# Designing a minibinder against amidophosphoribosyltransferase

This site on amidophosphoribosyltransferase from Pseudomonadota poses a mixed chemical problem. Its helices present nonpolar side chains beside charged ones, and its loops expose polar backbone. A binder, here of 64 residues, has to cover the greasy surface without leaving polar groups stranded from water. All structures and outcomes below are computed, and none has been checked by experiment.

Target sequence: MLIGRQIRAITYHDPCPITQAASRHHSLFQHEGLARQMLISLKYNHALWTVPILGDMLVEAMRVTGDDQALVMPIPMHWRRRAQQGYNPPGLLARWVARSLRVPMRARTLVRLQHKPPQQSLSREERLSNMVGCFALRGRLPRKVTVIDDVYTTGATLREAVATLNRDNIEVSAWVITQTDVSTVPST

Starting binder: MSVLEQAKALRDATKRASIGREEVTLDIYPRISDGSTIEVPVRFFAKRLIGALENLIAELEAQQ

This is the structural model for those sequences.
Amino acid sequence: MLIGRQIRAITYHDPCPITQAASRHHSLFQHEGLARQMLISLKYNHALWTVPILGDMLVEAMRVTGDDQALVMPIPMHWRRRAQQGYNPPGLLARWVARSLRVPMRARTLVRLQHKPPQQSLSREERLSNMVGCFALRGRLPRKVTVIDDVYTTGATLREAVATLNRDNIEVSAWVITQTDVSTVPST
Amino acid sequence: MSVLEQAKALRDATKRASIGREEVTLDIYPRISDGSTIEVPVRFFAKRLIGALENLIAELEAQQ
């Protein structure tokens, strides 16, 4: 019995062309069914009771894969959403995971900057290349870290965060609860 | 099967697994690039999972 449909593909981020730092992406479930509903409840209905069970599932998957020794960091929330919700769901998950694995956690080292729009006539490719300025590092980090997010959609946010870390020669393993696919395949 | 029906089915199966009457597992994907799956018995999480599902069921029924 599944909380959600199995993920069919693993998404990797290209290694940094300068440092060659490698990164991996893991999603526990498709963004559907019970997993999707729990994340909706967490984001919109203050369902903090979802954090222990979703966090335990991350912990078990990380232990089974042997990816359970690195410092843990959450993907930071946009400041507008933070003000509306009063908490960062990836932050709550990251804290649970770090406590369960007994590894360090850094909640404020990867920070999200206010991104100014690129020039208005930029193409899609130019806009994607211009997203490099969305994150910054505030402090020193070990050579390998784990980042936690709640949902993977297009990958743009995670790619920017990973690229920022990779440019500082930091390997990243990313863990998210659910993933969507732009080419959705219906379940039957 | 609606999300509400899925929540009730998993809650009941988890209760049975917690007393040894049924084995229920989660498939956790992806296991890195090799495509293998990770099966985790829900009875390892039974107390938390049952409680979470009861809260979810209550939310979903209130929306009806």
């Amino acid at each position: 019995m599944l909380i959600g449909r199995q993920i069919r593909a693993i998404t990797y981020h290209d290694p940094c062309p300068i440092t060659q730092a490698a990164s991996r992406h893991h999603s526990l479930f498709q963004h559907e069914g019970l997993a999707r509903q729990m994340l909706i409840s967490l984001k919109y209905n203050h369902a903090l009771w979802t954090v222990p069970i979703l966090g335990d599932m991350l912990v078990e998957a990380m232990r089974v894969t042997g990816d359970d020794q690195a410092l843990v960091m959450p993907i930071p929330m946009h400041w507008r959403r933070r003000a509306q919700q009063g908490y960062n769901p990836p932050g709550l998950l990251a804290r649970w995971v770090a406590r369960s694995l007994r590894v360090p956690m850094r909640a404020r080292t990867l920070v999200r900057l206010q991104h100014k729009p690129p020039q208005q006539s930029l193409s899609r490719e130019e806009r994607l290349s211009n997203m490099v300025g969305c994150f910054a590092l505030r402090g020193r980090l070990p050579r390998k870290v784990t980042v936690i997010d709640d949902v993977y959609t297009t990958g743009a946010t995670l790619r920017e965060a990973v690229a920022t870390l990779n440019r500082d020669n930091i390997e990243v393993s990313a863990w998210v609860i659910t993933q969507t696919d732009v080419s959705t395949v219906p379940s039957t | 099967m609606s999300v509400l029906e899925q929540a009730k089915a998993l809650r009941d199966a988890t209760k049975r697994a917690s007393i040894g009457r049924e084995e229920v597992t989660l498939d956790i994907y992806p296991r890195i690039s090799d495509g293998s799956t990770i099966e985790v018995p829900v009875r390892f999480f039974a107390k938390r999972l049952i409680g979470a599902l009861e809260n979810l069921i209550a939310e979903l029924e209130a929306q009806q």

1. Does the binder variant A9->E/K15->R favour or disfavour binding? It is predicted to do neither, and is set aside. In the binder's first helix, A9 only grazes target M1, E9 finds no lasting partner, and position 15 has none before or after. Binder L10 also leaves target M1, at no apparent cost.

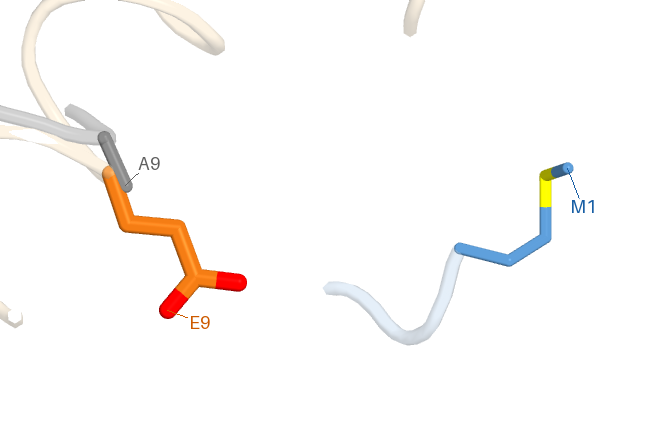
A9->E near target M1, with the old side chain gray, the new one orange and the target's residues blue. Each close-up shows one of several predicted models, with close polar atoms joined by dashes; the description keeps to bonds found in a majority of the models.

2. Is I28->Y/A52->L an improvement or a regression over the best design so far? It is a large predicted regression. Binder I28, in the first strand, rests on target A61, and A52, in the second helix, on target W49 and I53. The variant cannot be placed reliably. Either larger side chain may crowd the interface, but their effects cannot be separated.

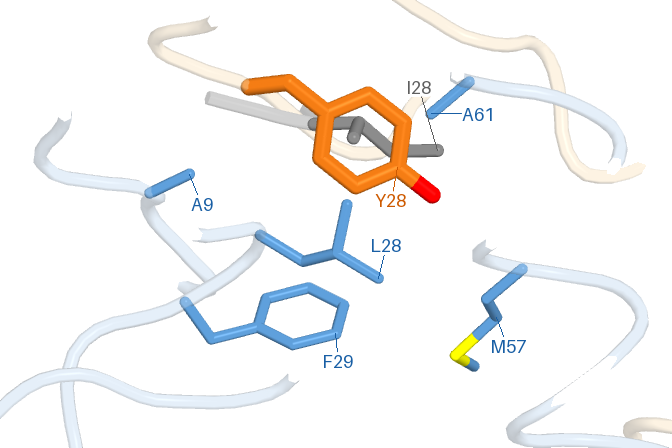
I28->Y with target A9, L28, F29, M57 and A61.

3. Is the effect of L53->Y on affinity positive, negative or null? The predicted effect is strongly negative. L53, in the binder's second helix, only brushes target L34 and M38, yet with tyrosine no dependable binding arrangement emerges. A bulky ring with a polar tip may fit poorly here or disturb the binder's own core.

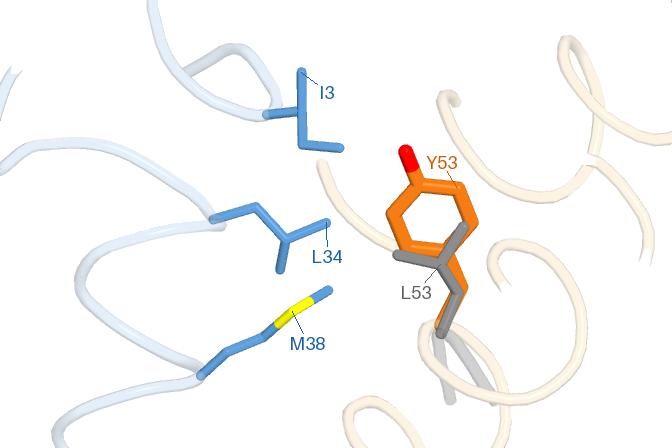
L53->Y with target I3, L34 and M38.

4. Would D27->F/I28->P mature affinity? No, predicted affinity stays flat, and the pair is dropped. The binder shifts, and position 27 in its first strand trades target L2 and Q6 for F29 and M57. Proline gives up the contact of I28 with target A61, while binder I32 reaches target T65. The gains may offset the losses.

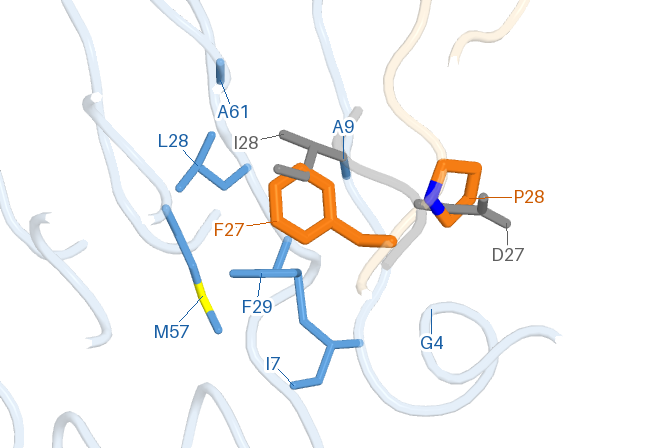
D27->F/I28->P with target residues including F29, M57 and A61.

5. Does S18->A/F44->M help or hinder binding? It is predicted to help, and both substitutions are carried forward. In the binder's second strand, F44 has no stable partner, whereas M44 lies against target E60. Position 18, in the first helix, stays out of contact, and binder L10 loses target M1. Flexible methionine may reach the surface more easily, or alanine may steady the helix, so neither can be credited alone.

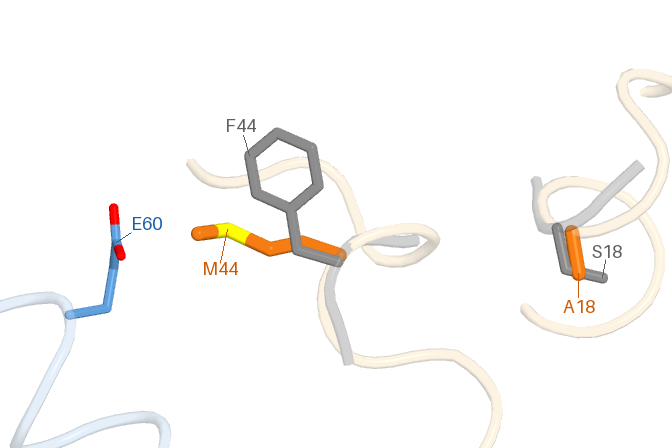
S18->A/F44->M with target E60.

6. Is E54->D a step forward or back for binding? Neither, as it is predicted to perform on par, and E54 stays. This position in the binder's second helix makes no lasting target contact with either acid, which probably explains why shortening it matters little.

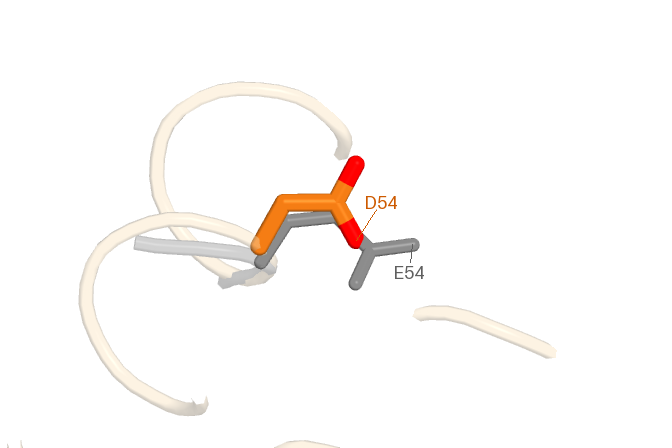
E54->D, with no target residue near enough to draw.

7. Does I28->S have a positive, negative or null effect on affinity? The computed effect is sharply negative. In the best design so far, binder I28 sits against target F29 and E60, whereas serine only skims target Q6 and F29. The binder moves, and its M44 loses target E60. A small polar group apparently cannot replace isoleucine's nonpolar packing.

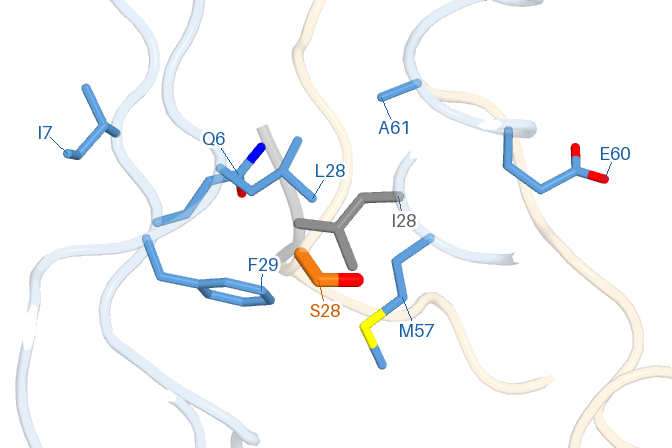
I28->S with target residues including Q6, F29, M57 and E60.

8. Would I28->K/L53->E count as affinity-maturing? No, it severely erodes predicted affinity. Charges replace binder I28, against target F29 and E60, and binder L53, near target L34 and M38, and no trustworthy complex results. The cost of burying charge in largely nonpolar surroundings is a plausible cause at either position.

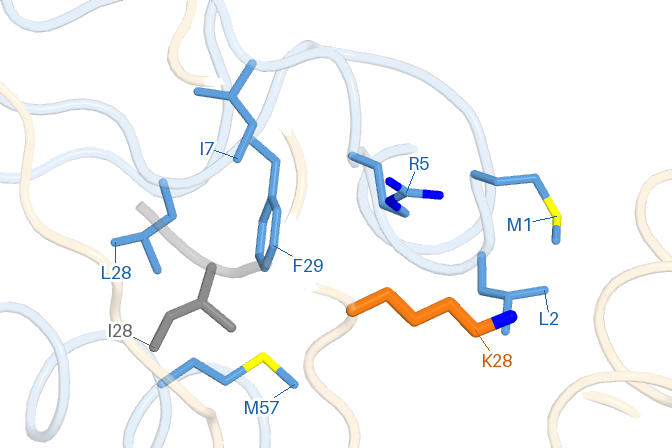
I28->K, with the variant laid onto the earlier design's pose, near target residues including L28, F29 and M57.

9. Does R48->E favour or disfavour binding? It favours binding in the prediction, and is kept. In the binder's second helix, R48 lies on target P52 and W96 and forms a salt bridge with target D56, whereas E48 puts a like charge beside that aspartate. This local chemistry does not explain the gain, but the accompanying shift of the binder may. Its V3, I28 and P30 gain target L34, M57 and L28, respectively, while its I38, M44 and F45 lose target V64, E60 and I53.

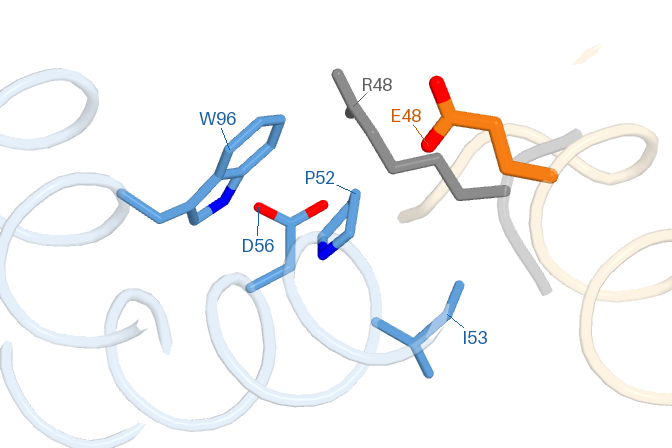
R48->E with target P52, I53, D56 and W96.

10. Is S33->H an improvement or a regression? It is a steep regression in modelled binding. S33, in the binder's loop, nestles against target R24 and makes a backbone hydrogen bond to target H26. Histidine holds neither, perhaps because its ring is too large. The binder shifts, losing the backbone bond from its R31 to target S27 and the packing of its P30 on target L28. New contacts from binder I38 and F45 evidently do not compensate.

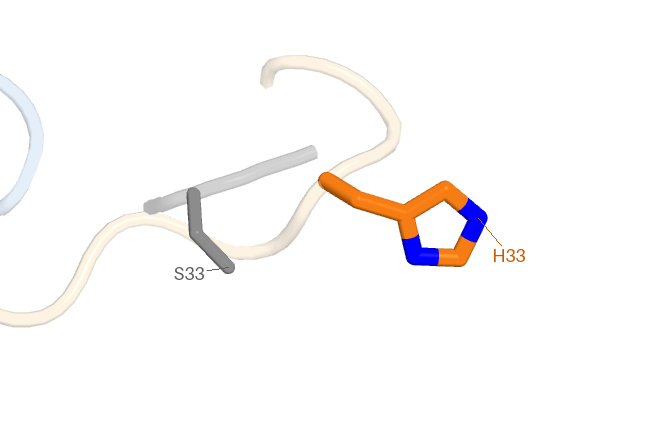
S33->H, with the old binder laid onto the new pose and no target residue near enough to draw.

11. Is the effect of R31->E on affinity positive, negative or null? It is predicted to be strongly negative. Binder R31, in the same loop, touches target I10 and pairs backbone to backbone with target S27. E31 pairs with target I7 and A9 instead, and binder P30 and S33 lose target L28 and R24. Although binder E59 gains a hydrogen bond to target N45, the loop's change of partners seems to cost more.

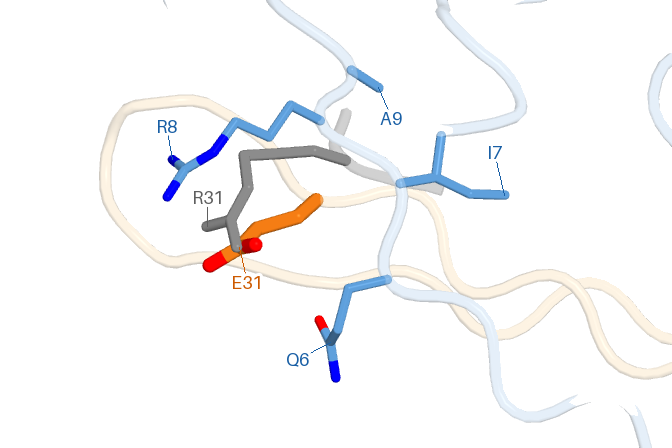
R31->E, with the old binder laid onto the new pose, near target Q6, I7, R8 and A9.

12. Would I28->W/R31->H mature affinity? No, computed affinity falls a long way. Binder I28 contacts target F29 and M57, while tryptophan spreads over target Q6, L28, F29 and A61. Histidine, however, lacks the backbone bond to target S27 and only brushes target I7, R8 and A9, and binder S33 lets go of target R24 and H26. The loosened loop may be responsible, though neither substitution is tested alone.

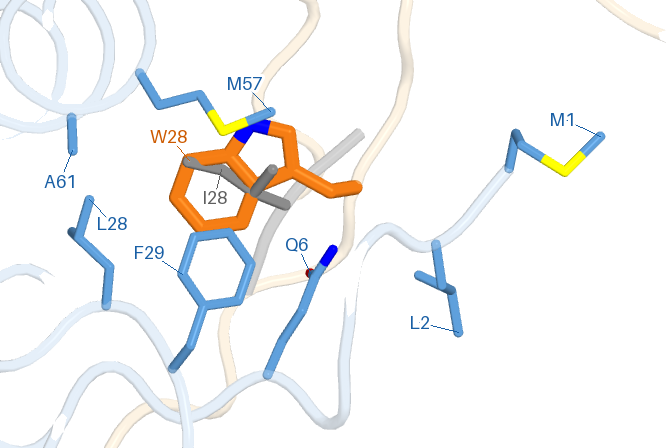
I28->W with target residues including Q6, L28, F29, M57 and A61.

13. Does M44->F work for or against binding? It is predicted to favour binding, and is carried forward. Binder M44 by now only skims target I53, D56 and M57. Phenylalanine settles on target I53 and M57, the binder shifts, and its E48 also meets target I53. This restores the starting residue, which originally had no stable partner, so the ring's value probably depends on the repositioning that follows R48->E.

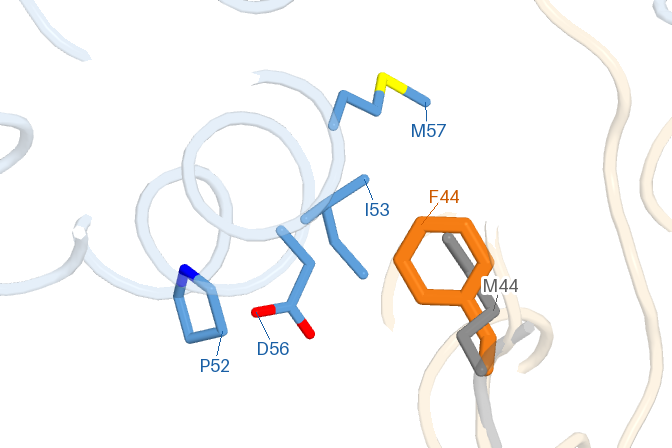
M44->F, with the old binder laid onto the new pose, near target P52, I53, D56 and M57.

14. Is A7->N/R31->S an advance or a setback against the best design so far? It is a major predicted setback. Binder A7, in the first helix, lightly touches target L34, while binder R31 lies against target C16 and hydrogen-bonds to the backbones of target C16 and S27. The variant has no reliable placement. Losing arginine is a likely cause, given R31->E, but asparagine may contribute.

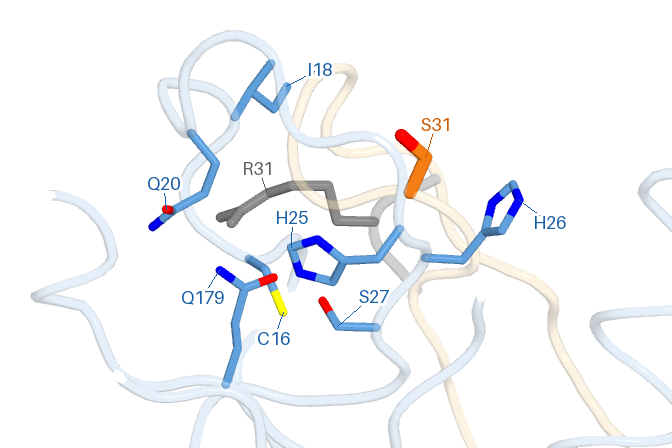
R31->S, with the variant laid onto the earlier design's pose, near target residues including C16, H26 and S27.

15. Is the effect of L26->F/N55->L on affinity positive, negative or null? The predicted effect is null, and the pair is not kept. In the binder's first strand, L26 grazes target I7 and M57, and F26 has no lasting partner. Position 55, in the second helix, rests on target W49 either way. The binder shifts, its L10 gaining target L2 and L34 while its E48 and L56 lose target I53 and Q37, in what appears to be an even trade.

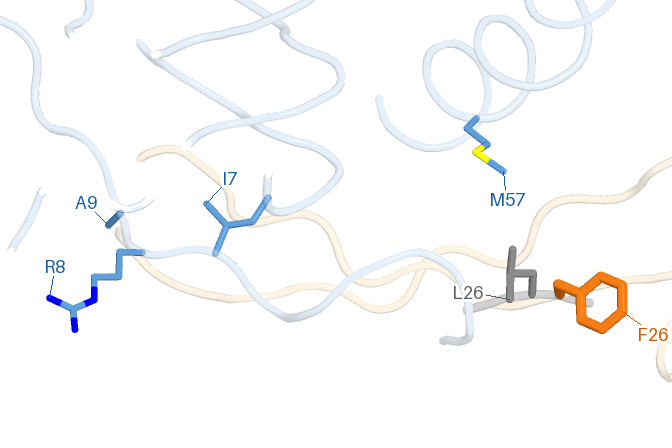
L26->F with target I7, R8, A9 and M57.

The best design overall carries S18->A/R48->E, with position 44 back at phenylalanine. Its interface is modelled with confidence, and it is predicted to bind far better than the start.

Final binder: MSVLEQAKALRDATKRAAIGREEVTLDIYPRISDGSTIEVPVRFFAKELIGALENLIAELEAQQ

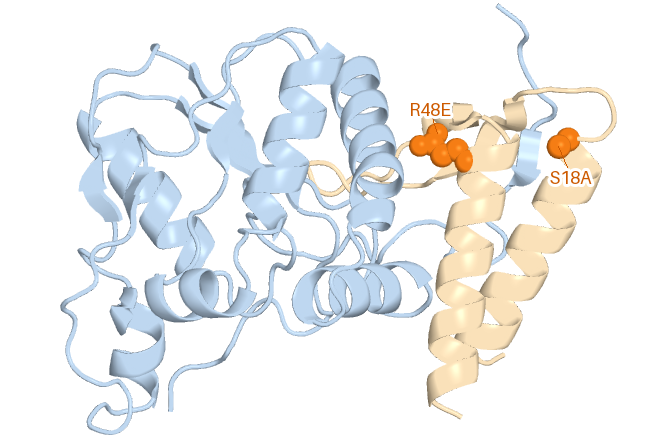
The final complex, with the target pale blue, the binder pale orange and the side chains that differ from the start as orange spheres.

What does this target want from a binder? The predictions favour nonpolar strand residues, with binder I28 on target F29 and M57 and, in the final arrangement, binder F44 on target I53 and M57. They also favour a loop held against the target, with binder P30 on target L28, arginine at 31 bonding to the backbones of target C16 and S27, and a small serine at 33 beside target R24 to H26.

Along the binder's second helix, A52, N55 and L56 cover target W49, and E59 hydrogen-bonds to target S41. Glutamate is preferred to arginine at binder position 48 despite nearby target D56, probably through the way the whole binder sits. The predictions argue against serine at binder position 28, tyrosine at 53, histidine at 33 and replacing R31. Bulky aromatics at 28 and charges at 28 or 53 also look risky, though that evidence comes only from paired substitutions.